Engineer: The target is a minor capsid protein, possibly just one domain of it: MNILDIFGDHTITAWQTVQTAYGPKKGPERLIQGCMVVEENKLVRDSNGAEIVSTAQAAIPPEAKQDLEPGTMVRLPSGRETTVISVESVEPLSLPLPSFVRLNLA

The starting binder is a nanobody, numbered sequentially along its chain: QVQLVESGGGLVQAGDSLRLSCAASGRTSRVLTYAWFRQAPGKEREFVAAIFVRSGDTYYADSVRGRFTISKDNAKNTVNLRMNSLKSEDTAIYYCAAAGPIVSRDGSDENDYGYWGQGTQVTVSS

Backbone model:
Amino acid sequence: MNILDIFGDHTITAWQTVQTAYGPKKGPERLIQGCMVVEENKLVRDSNGAEIVSTAQAAIPPEAKQDLEPGTMVRLPSGRETTVISVESVEPLSLPLPSFVRLNLA
Amino acid sequence: QVQLVESGGGLVQAGDSLRLSCAASGRTSRVLTYAWFRQAPGKEREFVAAIFVRSGDTYYADSVRGRFTISKDNAKNTVNLRMNSLKSEDTAIYYCAAAGPIVSRDGSDENDYGYWGQGTQVTVSS
């Protein structure tokens, strides 16, 4: 049983920036259902090791990891738009605890 | 994995109603979107309707909006398509499809669906 199967009733929207001859453009939006979003401030490290404040965190289904790399744009259930700072895979080692992916959002 | 079995197709006259059912079995807990697609002879498969399991939101192709209703019976784990005011243009094989958490905004991109039924024929005579 995955904890997101019980508690993950949030949907986030994600899109990439696509480079074109006329500069960066918004790519197609993807809905990612089955998420759990908390909007609170948390000190995290970005991909370069710099400290940054994350204003929201999301647990997302593992299937979505490859669509949610750092820099991906995200719209939260609240309507607020932000970006992915970092992505963590959470895979419990010794118990029948569910795997999930944690996003730290700007 | 997930198995989908459609039923309820048949031959009807224009103006009639018909109800399709899709029975879902297997590991359905990770299925978060169900949809119906259809393919008329000589044409590309096209989106008909989608239902998002968690929110209950539904989306319809413009050609069927107001005539067709998608619904899900959670107790029976079936997805239904009620088709009213049928037209000859609705003649097609109707497919049930299932996807996990990631889809386009209205569920209309067939490439997002990893599980498909065998299809059920609907024929509407004039």
């Amino acid at each position: 049983m995955n904890i997101l199967d019980i508690f993950g009733d949030h949907t986030i929207t994600a899109w990439q920036t696509v480079q074109t001859a006329y500069g960066p453009k918004k790519g197609p939006e993807r809905l990612i259902q089955g998420c759990m979003v908390v909007e609170e401030n948390k000190l995290v490290r970005d991909s370069n090791g710099a400290e940054i404040v994350s204003t929201a965190q999301a647990a997302i289904p593992p299937e979505a990891k490859q669509d949610l790399e750092p820099g991906t744009m995200v719209r939260l259930p609240s309507g607020r738009e932000t970006t992915v700072i970092s992505v963590e895979s959470v895979e419990p080692l010794s118990l029948p605890l569910p795997s999930f992916v944690r996003l730290n959002l700007a | 994995q997930v198995q989908l079995v459609e039923s309820g197709g048949g031959l009807v006259q224009a103006g009639d109603s018909l109800r399709l059912s899709c029975a879902a079995s297997g590991r359905t807990s990770r299925v978060l979107t169900y949809a119906w697609f259809r393919q008329a002879p000589g044409k590309e498969r096209e989106f008909v309707a989608a239902i998002f399991v968690r929110s209950g939101d539904t989306y319809y192709a413009d050609s069927v909006r107001g005539r067709f209703t998608i619904s899900k019976d959670n107790a029976k784990n079936t997805v239904n398509l009620r088709m009213n005011s049928l037209k000859s243009e609705d003649t097609a094989i109707y497919y049930c499809a299932a996807a996990g958490p990631i889809v386009s905004r209205d569920g209309s991109d067939e490439n997002d669906y990893g599980y498909w039924g065998q299809g059920t024929q609907v024929t509407v005579s004039s």

How does it sit?

Analyst: Its CDR3 runs along a target strand, with binder Pro101 and Val103 making backbone hydrogen bonds to target Gln33 and Leu31. Binder Leu32, Thr33 and Phe52 also meet Gln33. Salt bridges join binder Arg30 to target Glu63, binder Arg105 to target Glu29, and binder Asp112 to target Arg30. All the structures and binding effects here come from computation, not measurement.

Engineer: One candidate combines Ser29Tyr, Arg54Asp, Pro101Tyr and Ile102Gln. On the target, Ser29 grazes Asp5; Arg54 hydrogen-bonds to the backbone of Leu4, Asp5 and Gly8; Pro101 lies against Gln33, Pro61 and Glu63; and Ile102 against Arg30, Ile32, Glu63 and Ala64. Is predicted binding better, worse or the same?

Analyst: Far worse, with no reliable placement. An aspartate near target Asp5 could be repelled, and tyrosine may crowd the strand, but these causes can't be separated.

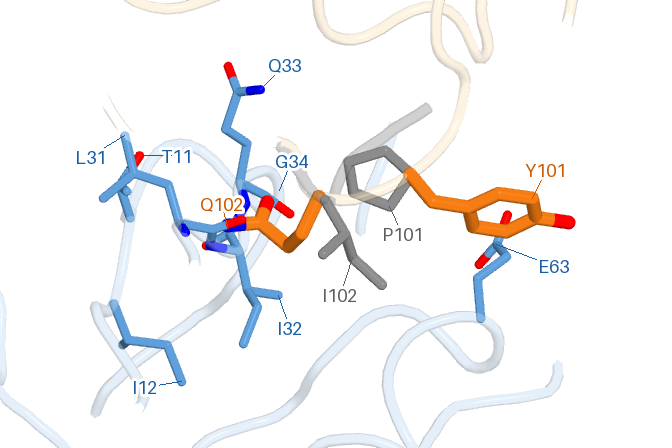
Pro101Tyr and Ile102Gln are overlaid on the earlier pose near target Gln33 and Glu63, with old side chains gray, new ones orange and target residues blue. These views use one predicted model apiece and draw its polar contacts as dashes; only those that persist from model to model count as bonds in the text.

Engineer: Take Phe52Tyr with Pro101Tyr. Phe52, in CDR2, rests on target Leu31 and Gln33, and Pro101 pairs with Gln33. What is the predicted consequence?

Analyst: Decline, and a steep one. Again no convincing complex emerges. Tyr101 is common to both candidates, which makes it a suspect without isolating it.

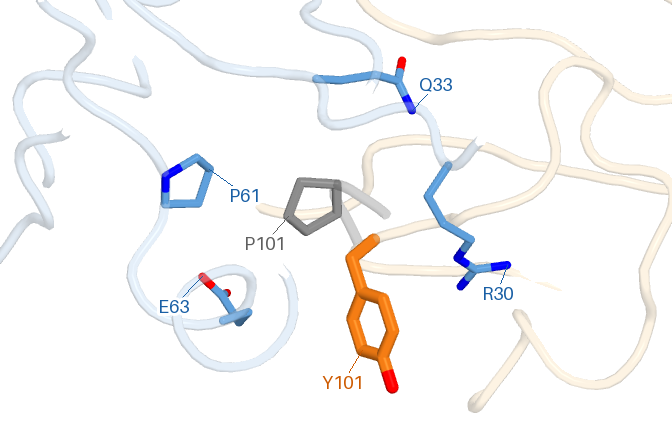
Pro101Tyr is overlaid on the earlier pose beside target Gln33, Pro61 and Glu63.

Engineer: Would Ile102Thr with Arg105Lys be expected to bind less well? Ile102 sits between the target's strand and helix, while Arg105 bridges to target Glu29 and leans on Leu31.

Analyst: No, it is predicted to bind better, and becomes the current lead. Thr102 keeps target Arg30 and Ile32 and adds contact with Asp67, including a hydrogen bond. Lys105 only brushes Glu29 and Leu31. A hydroxyl plausibly suits this partly polar spot, though either replacement could contribute.

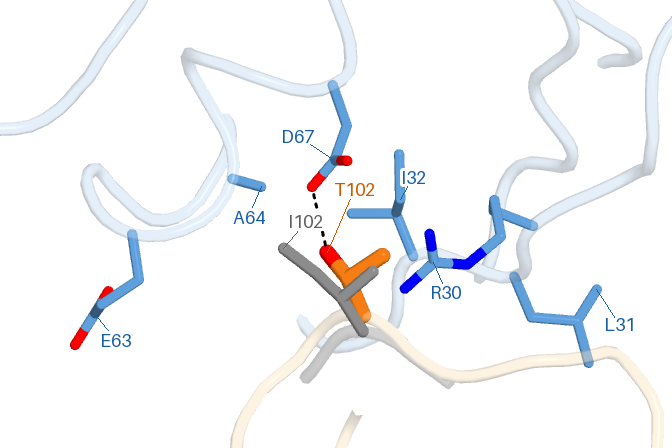
Ile102Thr is shown among target Arg30, Ile32, Ala64 and Asp67.

Engineer: In CDR1, binder Leu32 rests on target Gln33. Does Leu32Tyr strengthen the modelled hold?

Analyst: Yes, it does, and it carries forward into the current lead. Tyr32 covers target Gly34 as well as Gln33, and binder Arg54 gains a salt bridge to Asp5 and a hydrogen bond to the Leu4 backbone. Glycine leaves the backbone exposed, which probably suits a flat ring.

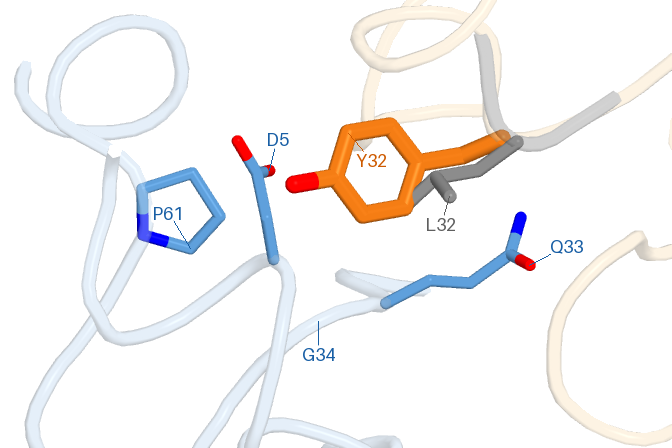
Leu32Tyr is shown beside target Gln33 and Gly34.

Engineer: Consider Val31Ile with Pro101Ile. Val31 has no lasting target contact; Pro101 pairs with target Gln33 and touches Pro61 and Glu63. By your estimate, does this strengthen, weaken or preserve binding?

Analyst: Weakens it greatly, by this estimate, leaving no dependable pose. Proline restricts the backbone, so removing it may unsettle CDR3, although Val31Ile isn't excluded by this pair.

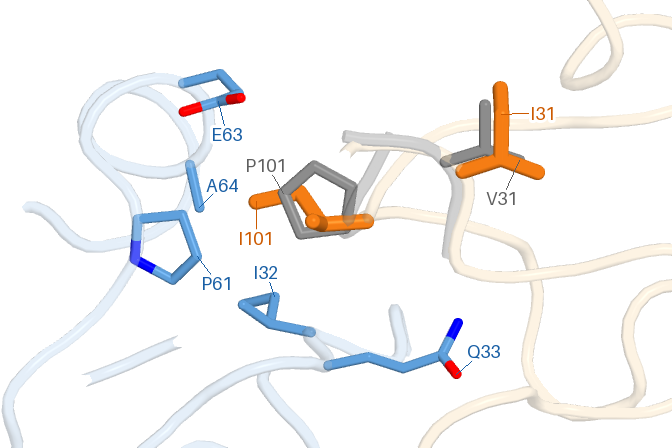
Pro101Ile and Val31Ile are shown with target Gln33, Pro61 and Glu63.

Engineer: Another candidate has Phe52Tyr, Pro101Leu, Thr102Val and Ser104Thr. Phe52 and Pro101 both meet target Gln33, Thr102 bonds to Asp67, and Ser104 skims target Glu29, Arg30 and Leu31. Is the predicted hold reduced?

Analyst: Yes, sharply. Leu101 keeps the backbone pairing and Thr104 bonds to target Arg30, but Tyr52 loses Gln33, Leu101 loses Glu63, and Val102 has no hydroxyl for Asp67. Binder Tyr32 also leaves Gly34, and Arg54 loses its Asp5 bridge. The losses may simply add up.

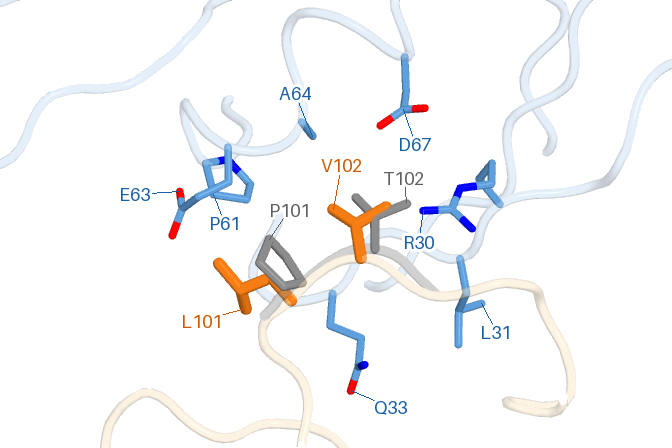
Pro101Leu and Thr102Val are shown near target Gln33, Pro61 and Asp67.

Engineer: What about Val31Thr, Tyr32Gly, Thr102Ile and Lys105Arg? Val31 makes no steady contact, Tyr32 covers target Gln33 and Gly34, Thr102 bonds to Asp67, and Lys105 brushes Glu29 and Leu31. Better, worse or the same in prediction?

Analyst: Much worse. Thr31 stays clear, Gly32 hardly reaches Gln33, and Ile102 resumes its original packing without the Asp67 bond. Arg105 bridges to Glu29 but approaches the like charge of target Arg75, and binder Arg54 loses its bridge. Undoing both earlier gains probably explains much of this.

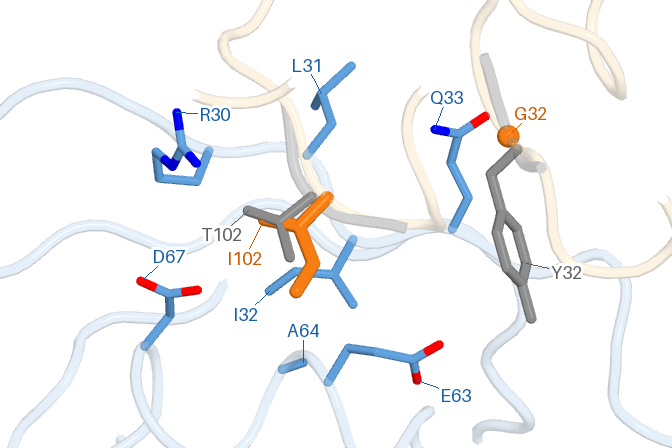
Thr102Ile and Tyr32Gly are shown with target Ile32, Gln33 and Asp67.

Engineer: Now Pro101Ile alone, replacing the proline that meets target Gln33, Pro61 and Glu63. A verdict on the computed effect?

Analyst: Decline. It is large, with no trustworthy pose. This replacement suffices to upset the current lead, perhaps because the loop, with its present neighbors, relies on proline for its shape.

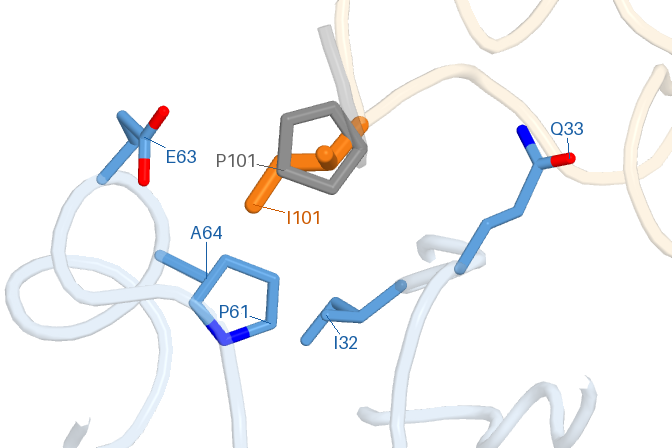
Pro101Ile is shown near target Gln33, Pro61 and Glu63.

Engineer: Binder Val103 pairs its backbone with target Leu31. Would Val103Phe be expected to bind less well?

Analyst: Yes, far less well, and it can't be placed with confidence. Valine favors an extended backbone and takes little room; a phenyl ring may not fit where the chains pair.

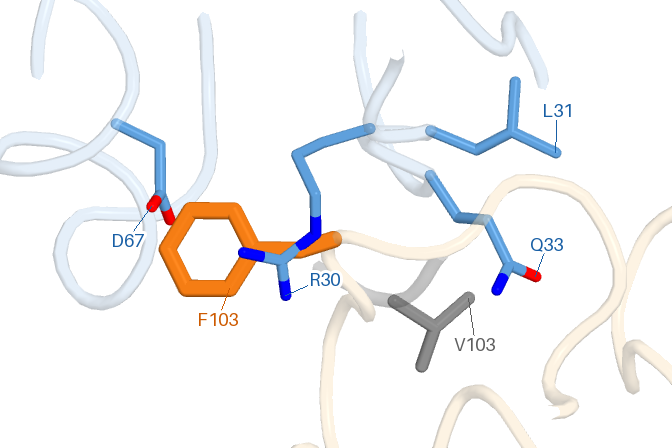
Val103Phe is overlaid on the earlier pose near target Arg30 and Leu31.

Engineer: Pro101Gly with Val103His changes the residues paired with target Gln33 and Leu31. Does that strengthen predicted binding?

Analyst: No, it gets much weaker, with no settled pose. Glycine may loosen the loop while histidine crowds it, but their shares are unknown.

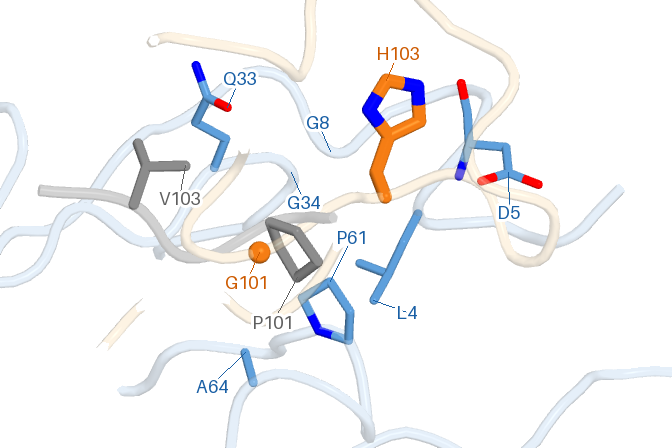
Pro101Gly and Val103His are shown with target residues including Gln33, Pro61 and Ala64.

Engineer: Phe52Met comes with Ser104Asn. Phe52 lies on target Leu31 and Gln33, and Ser104 skims the strand. What is your estimate: stronger, weaker or preserved?

Analyst: Roughly preserved, by this estimate, so the current lead stays. Met52 keeps Gln33 but loses Leu31, Asn104 remains peripheral, and binder Lys105 gains a backbone bond to target Glu29. Those changes may offset each other.

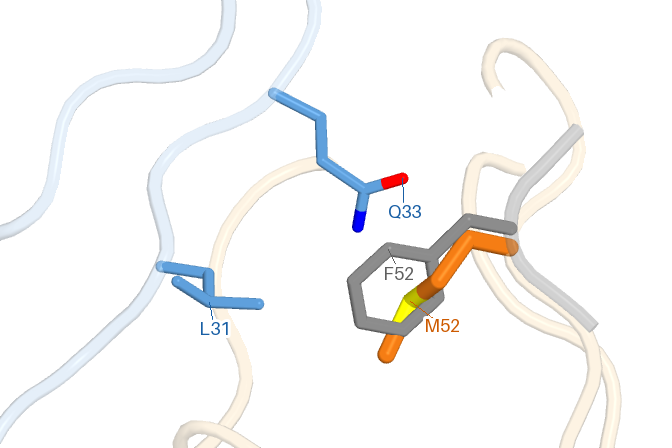
Phe52Met is shown against target Leu31 and Gln33.

Engineer: Binder Val31 has no persistent target contact. Does Val31Ile alone reduce the modelled hold?

Analyst: No, it is essentially unaffected, and the replacement isn't kept. Ile31 stays off the target too, consistent with Pro101Ile causing their earlier joint decline.

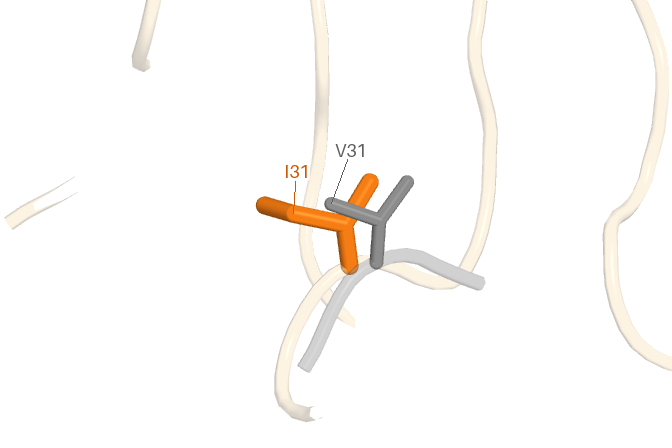
Val31Ile is shown with no target residue close enough to draw.

Engineer: Take Ser29Thr, Arg54Leu, Pro101Phe and Val103Leu. Ser29 grazes target Asp5, Arg54 bridges to it and bonds to the Leu4 and Gly8 backbone, and Pro101 and Val103 pair with the strand. Is the prediction better, worse or the same?

Analyst: Far worse, without a credible pose. Leucine can't supply arginine's polar bonds, and both pairing residues grow bulkier. Any of these could matter.

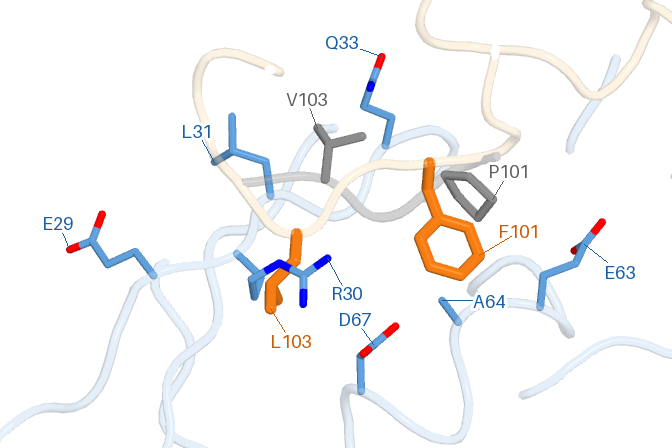
Pro101Phe and Val103Leu are overlaid on the earlier pose near target Leu31, Gln33 and Glu63.

Engineer: Binder Ser108, in CDR3, makes no regular contact. What effect is predicted for Ser108Asn?

Analyst: None, or nearly so. Asn108 also stays off the target, so this polar swap probably has little to act on. The current lead is unchanged.

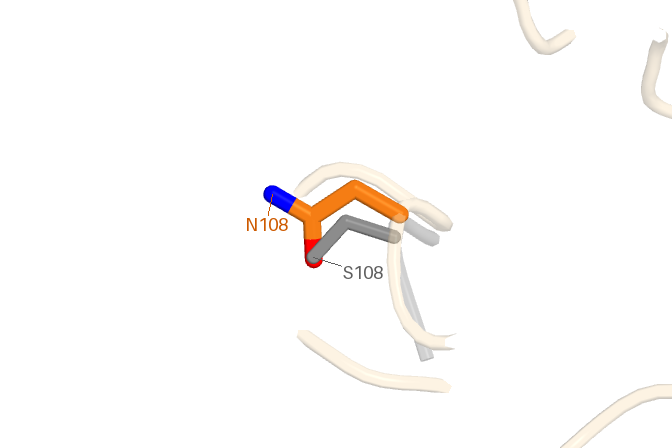
Ser108Asn is shown with no target residue within drawing range.

Engineer: Binder Tyr32 covers target Gln33 and Gly34. Would Tyr32Ser be expected to bind less well?

Analyst: Yes, less well. Ser32 keeps Gln33 but misses Gly34, and binder Arg54 loses its Asp5 bridge. Leucine missed Gly34 too, suggesting that the ring's reach matters more than simply having a hydroxyl.

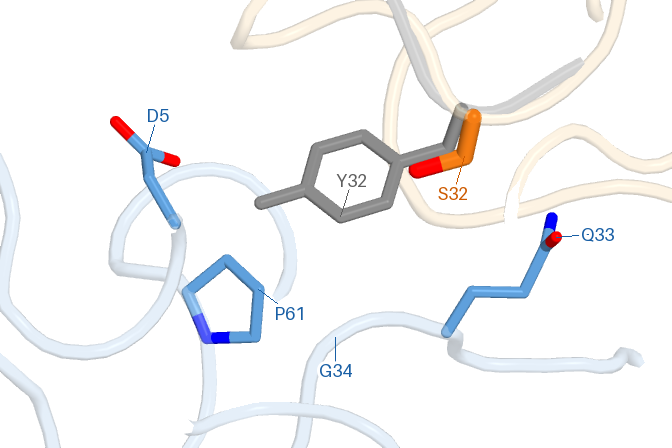
Tyr32Ser is shown beside target Gln33 and Gly34.

Engineer: Binder Ser104 lightly touches target Glu29, Arg30 and Leu31. Does Ser104Ala strengthen computed binding?

Analyst: No, it stays roughly where it was, and the current lead keeps serine. Ala104 just skims Glu29 and Arg30, so the hydroxyl seems dispensable.

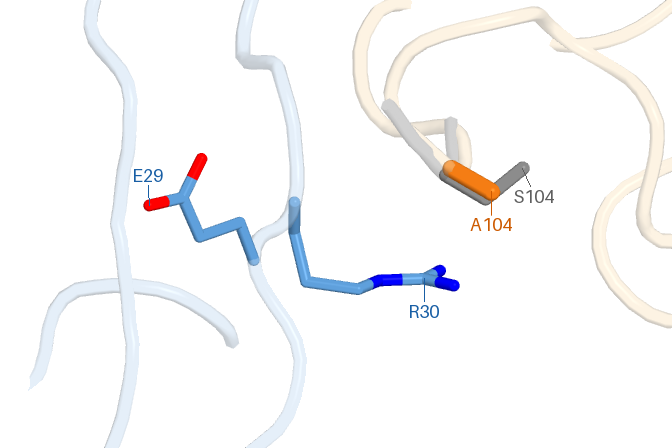
Ser104Ala is shown near target Glu29 and Arg30.

Engineer: Ser104Trp with Lys105Phe replaces two residues that only brush the target around Glu29 and Leu31. Do you estimate stronger, weaker or preserved binding?

Analyst: Much weaker, by this estimate. Trp104 lies on target Pro28 and Arg30, Phe105 makes only glancing contact, and binder Asp112 loses its salt bridge to target Arg30. The added bulk may disrupt that charge pair.

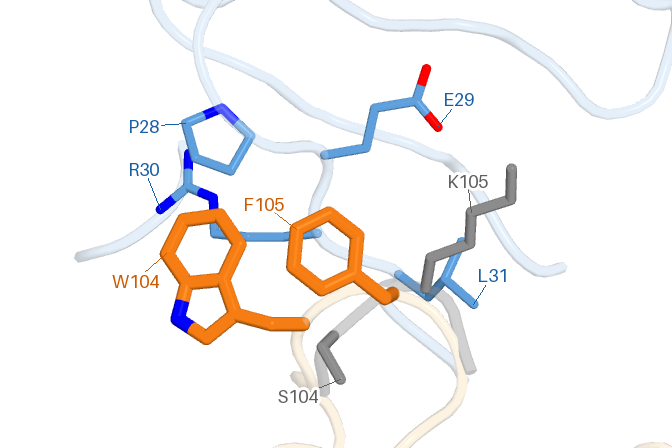
Ser104Trp and Lys105Phe are shown with target Pro28, Glu29, Arg30 and Leu31.

Engineer: Consider Ala99Gly, Pro101Ile, Lys105Pro and Ser108Asn. Ala99 and Ser108 lack steady contacts, Pro101 meets target Gln33, Pro61 and Glu63, and Lys105 brushes Glu29 and Leu31. Is the predicted hold reduced?

Analyst: No, it becomes firmer, and all four enter the current lead. Ile101 keeps proline's contacts and Pro105 settles on target Glu29, while Gly99 and Asn108 stay clear. Binder Gly100 adds a backbone hydrogen bond to Gln33, and Val103 now packs against Leu31. That comes despite Arg54 losing its Leu4 and Asp5 bonds and Thr102 leaving target Ile32.

Pro101Ile alone was damaging, so context matters. Gly99 may let the loop adjust while Pro105 stiffens it elsewhere, but neither is isolated.

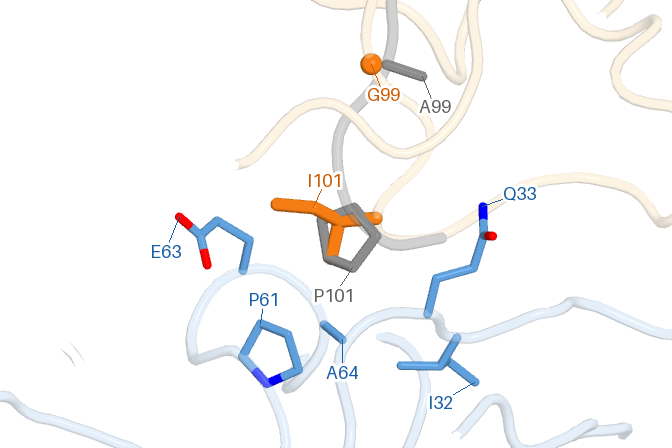
Pro101Ile and Ala99Gly are shown near target Gln33, Pro61 and Glu63.

Engineer: Phe52Leu comes with Pro105Thr. Phe52 rests on target Leu31 and Gln33, and Pro105 on Glu29. Better, worse or the same, as modelled?

Analyst: Far worse. Thr105 hydrogen-bonds to Glu29, and binder Tyr32 and Arg54 gain backbone bonds. However, Leu52 loses target Leu31, Tyr32 leaves Gly34, and Gly100 loses its Gln33 bond. Met52 also lost Leu31 with little effect, so losing proline's restraint may matter, though the contacts don't settle it.

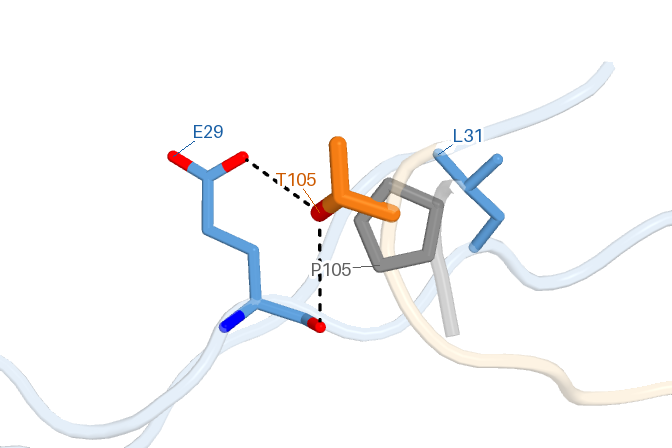
Pro105Thr is shown beside target Glu29 and Leu31.

Engineer: Which design is best overall?

Analyst: The one carrying Leu32Tyr, Ala99Gly, Pro101Ile, Ile102Thr, Arg105Pro and Ser108Asn relative to the start. It is predicted to bind far better, with a confidently modelled interface: QVQLVESGGGLVQAGDSLRLSCAASGRTSRVYTYAWFRQAPGKEREFVAAIFVRSGDTYYADSVRGRFTISKDNAKNTVNLRMNSLKSEDTAIYYCAAGGITVSPDGNDENDYGYWGQGTQVTVSS

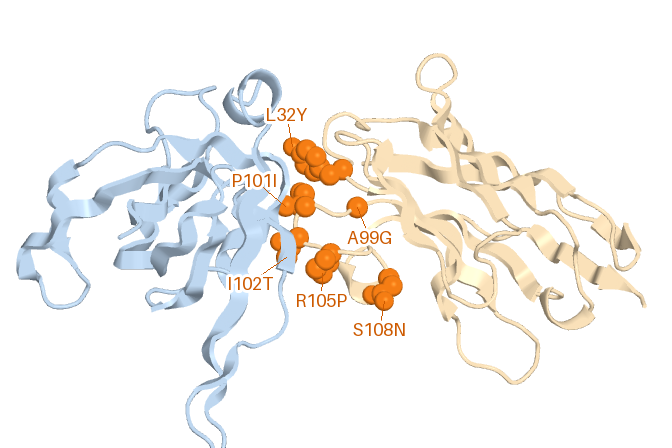
The whole final complex is shown with the target pale blue, the binder pale orange and side chains that differ from the start as orange spheres.

Engineer: So what does this target want from a binder?

Analyst: The predictions favor a CDR3 that pairs with the target strand, binder 101 against Gln33 and compact Val103 against Leu31, helped by Gly100. Position 101 suits proline, or isoleucine in the loop that also carries Gly99 and Pro105. At 102 they favor threonine, whose hydroxyl reaches target Asp67, though it was never changed alone.

Around target Gln33, they favor binder Tyr32 extending over Gly34, Thr33 supplying a hydrogen bond, and a hydrophobic residue at 52, with phenylalanine retained. At the edges, binder Arg30 bridges to target Asp5 and Glu63, Asp112 bridges to target Arg30, and Arg54 bonds to the Gly8 backbone. Binder positions 31, 104 and 108 tolerate modest changes.

They disfavor a small residue at 32, a ring at 103, and the combinations with aromatics at 101 or at 104 and 105. Extra hydrogen bonds don't guarantee a predicted gain, and the CDR3 residues are best judged together.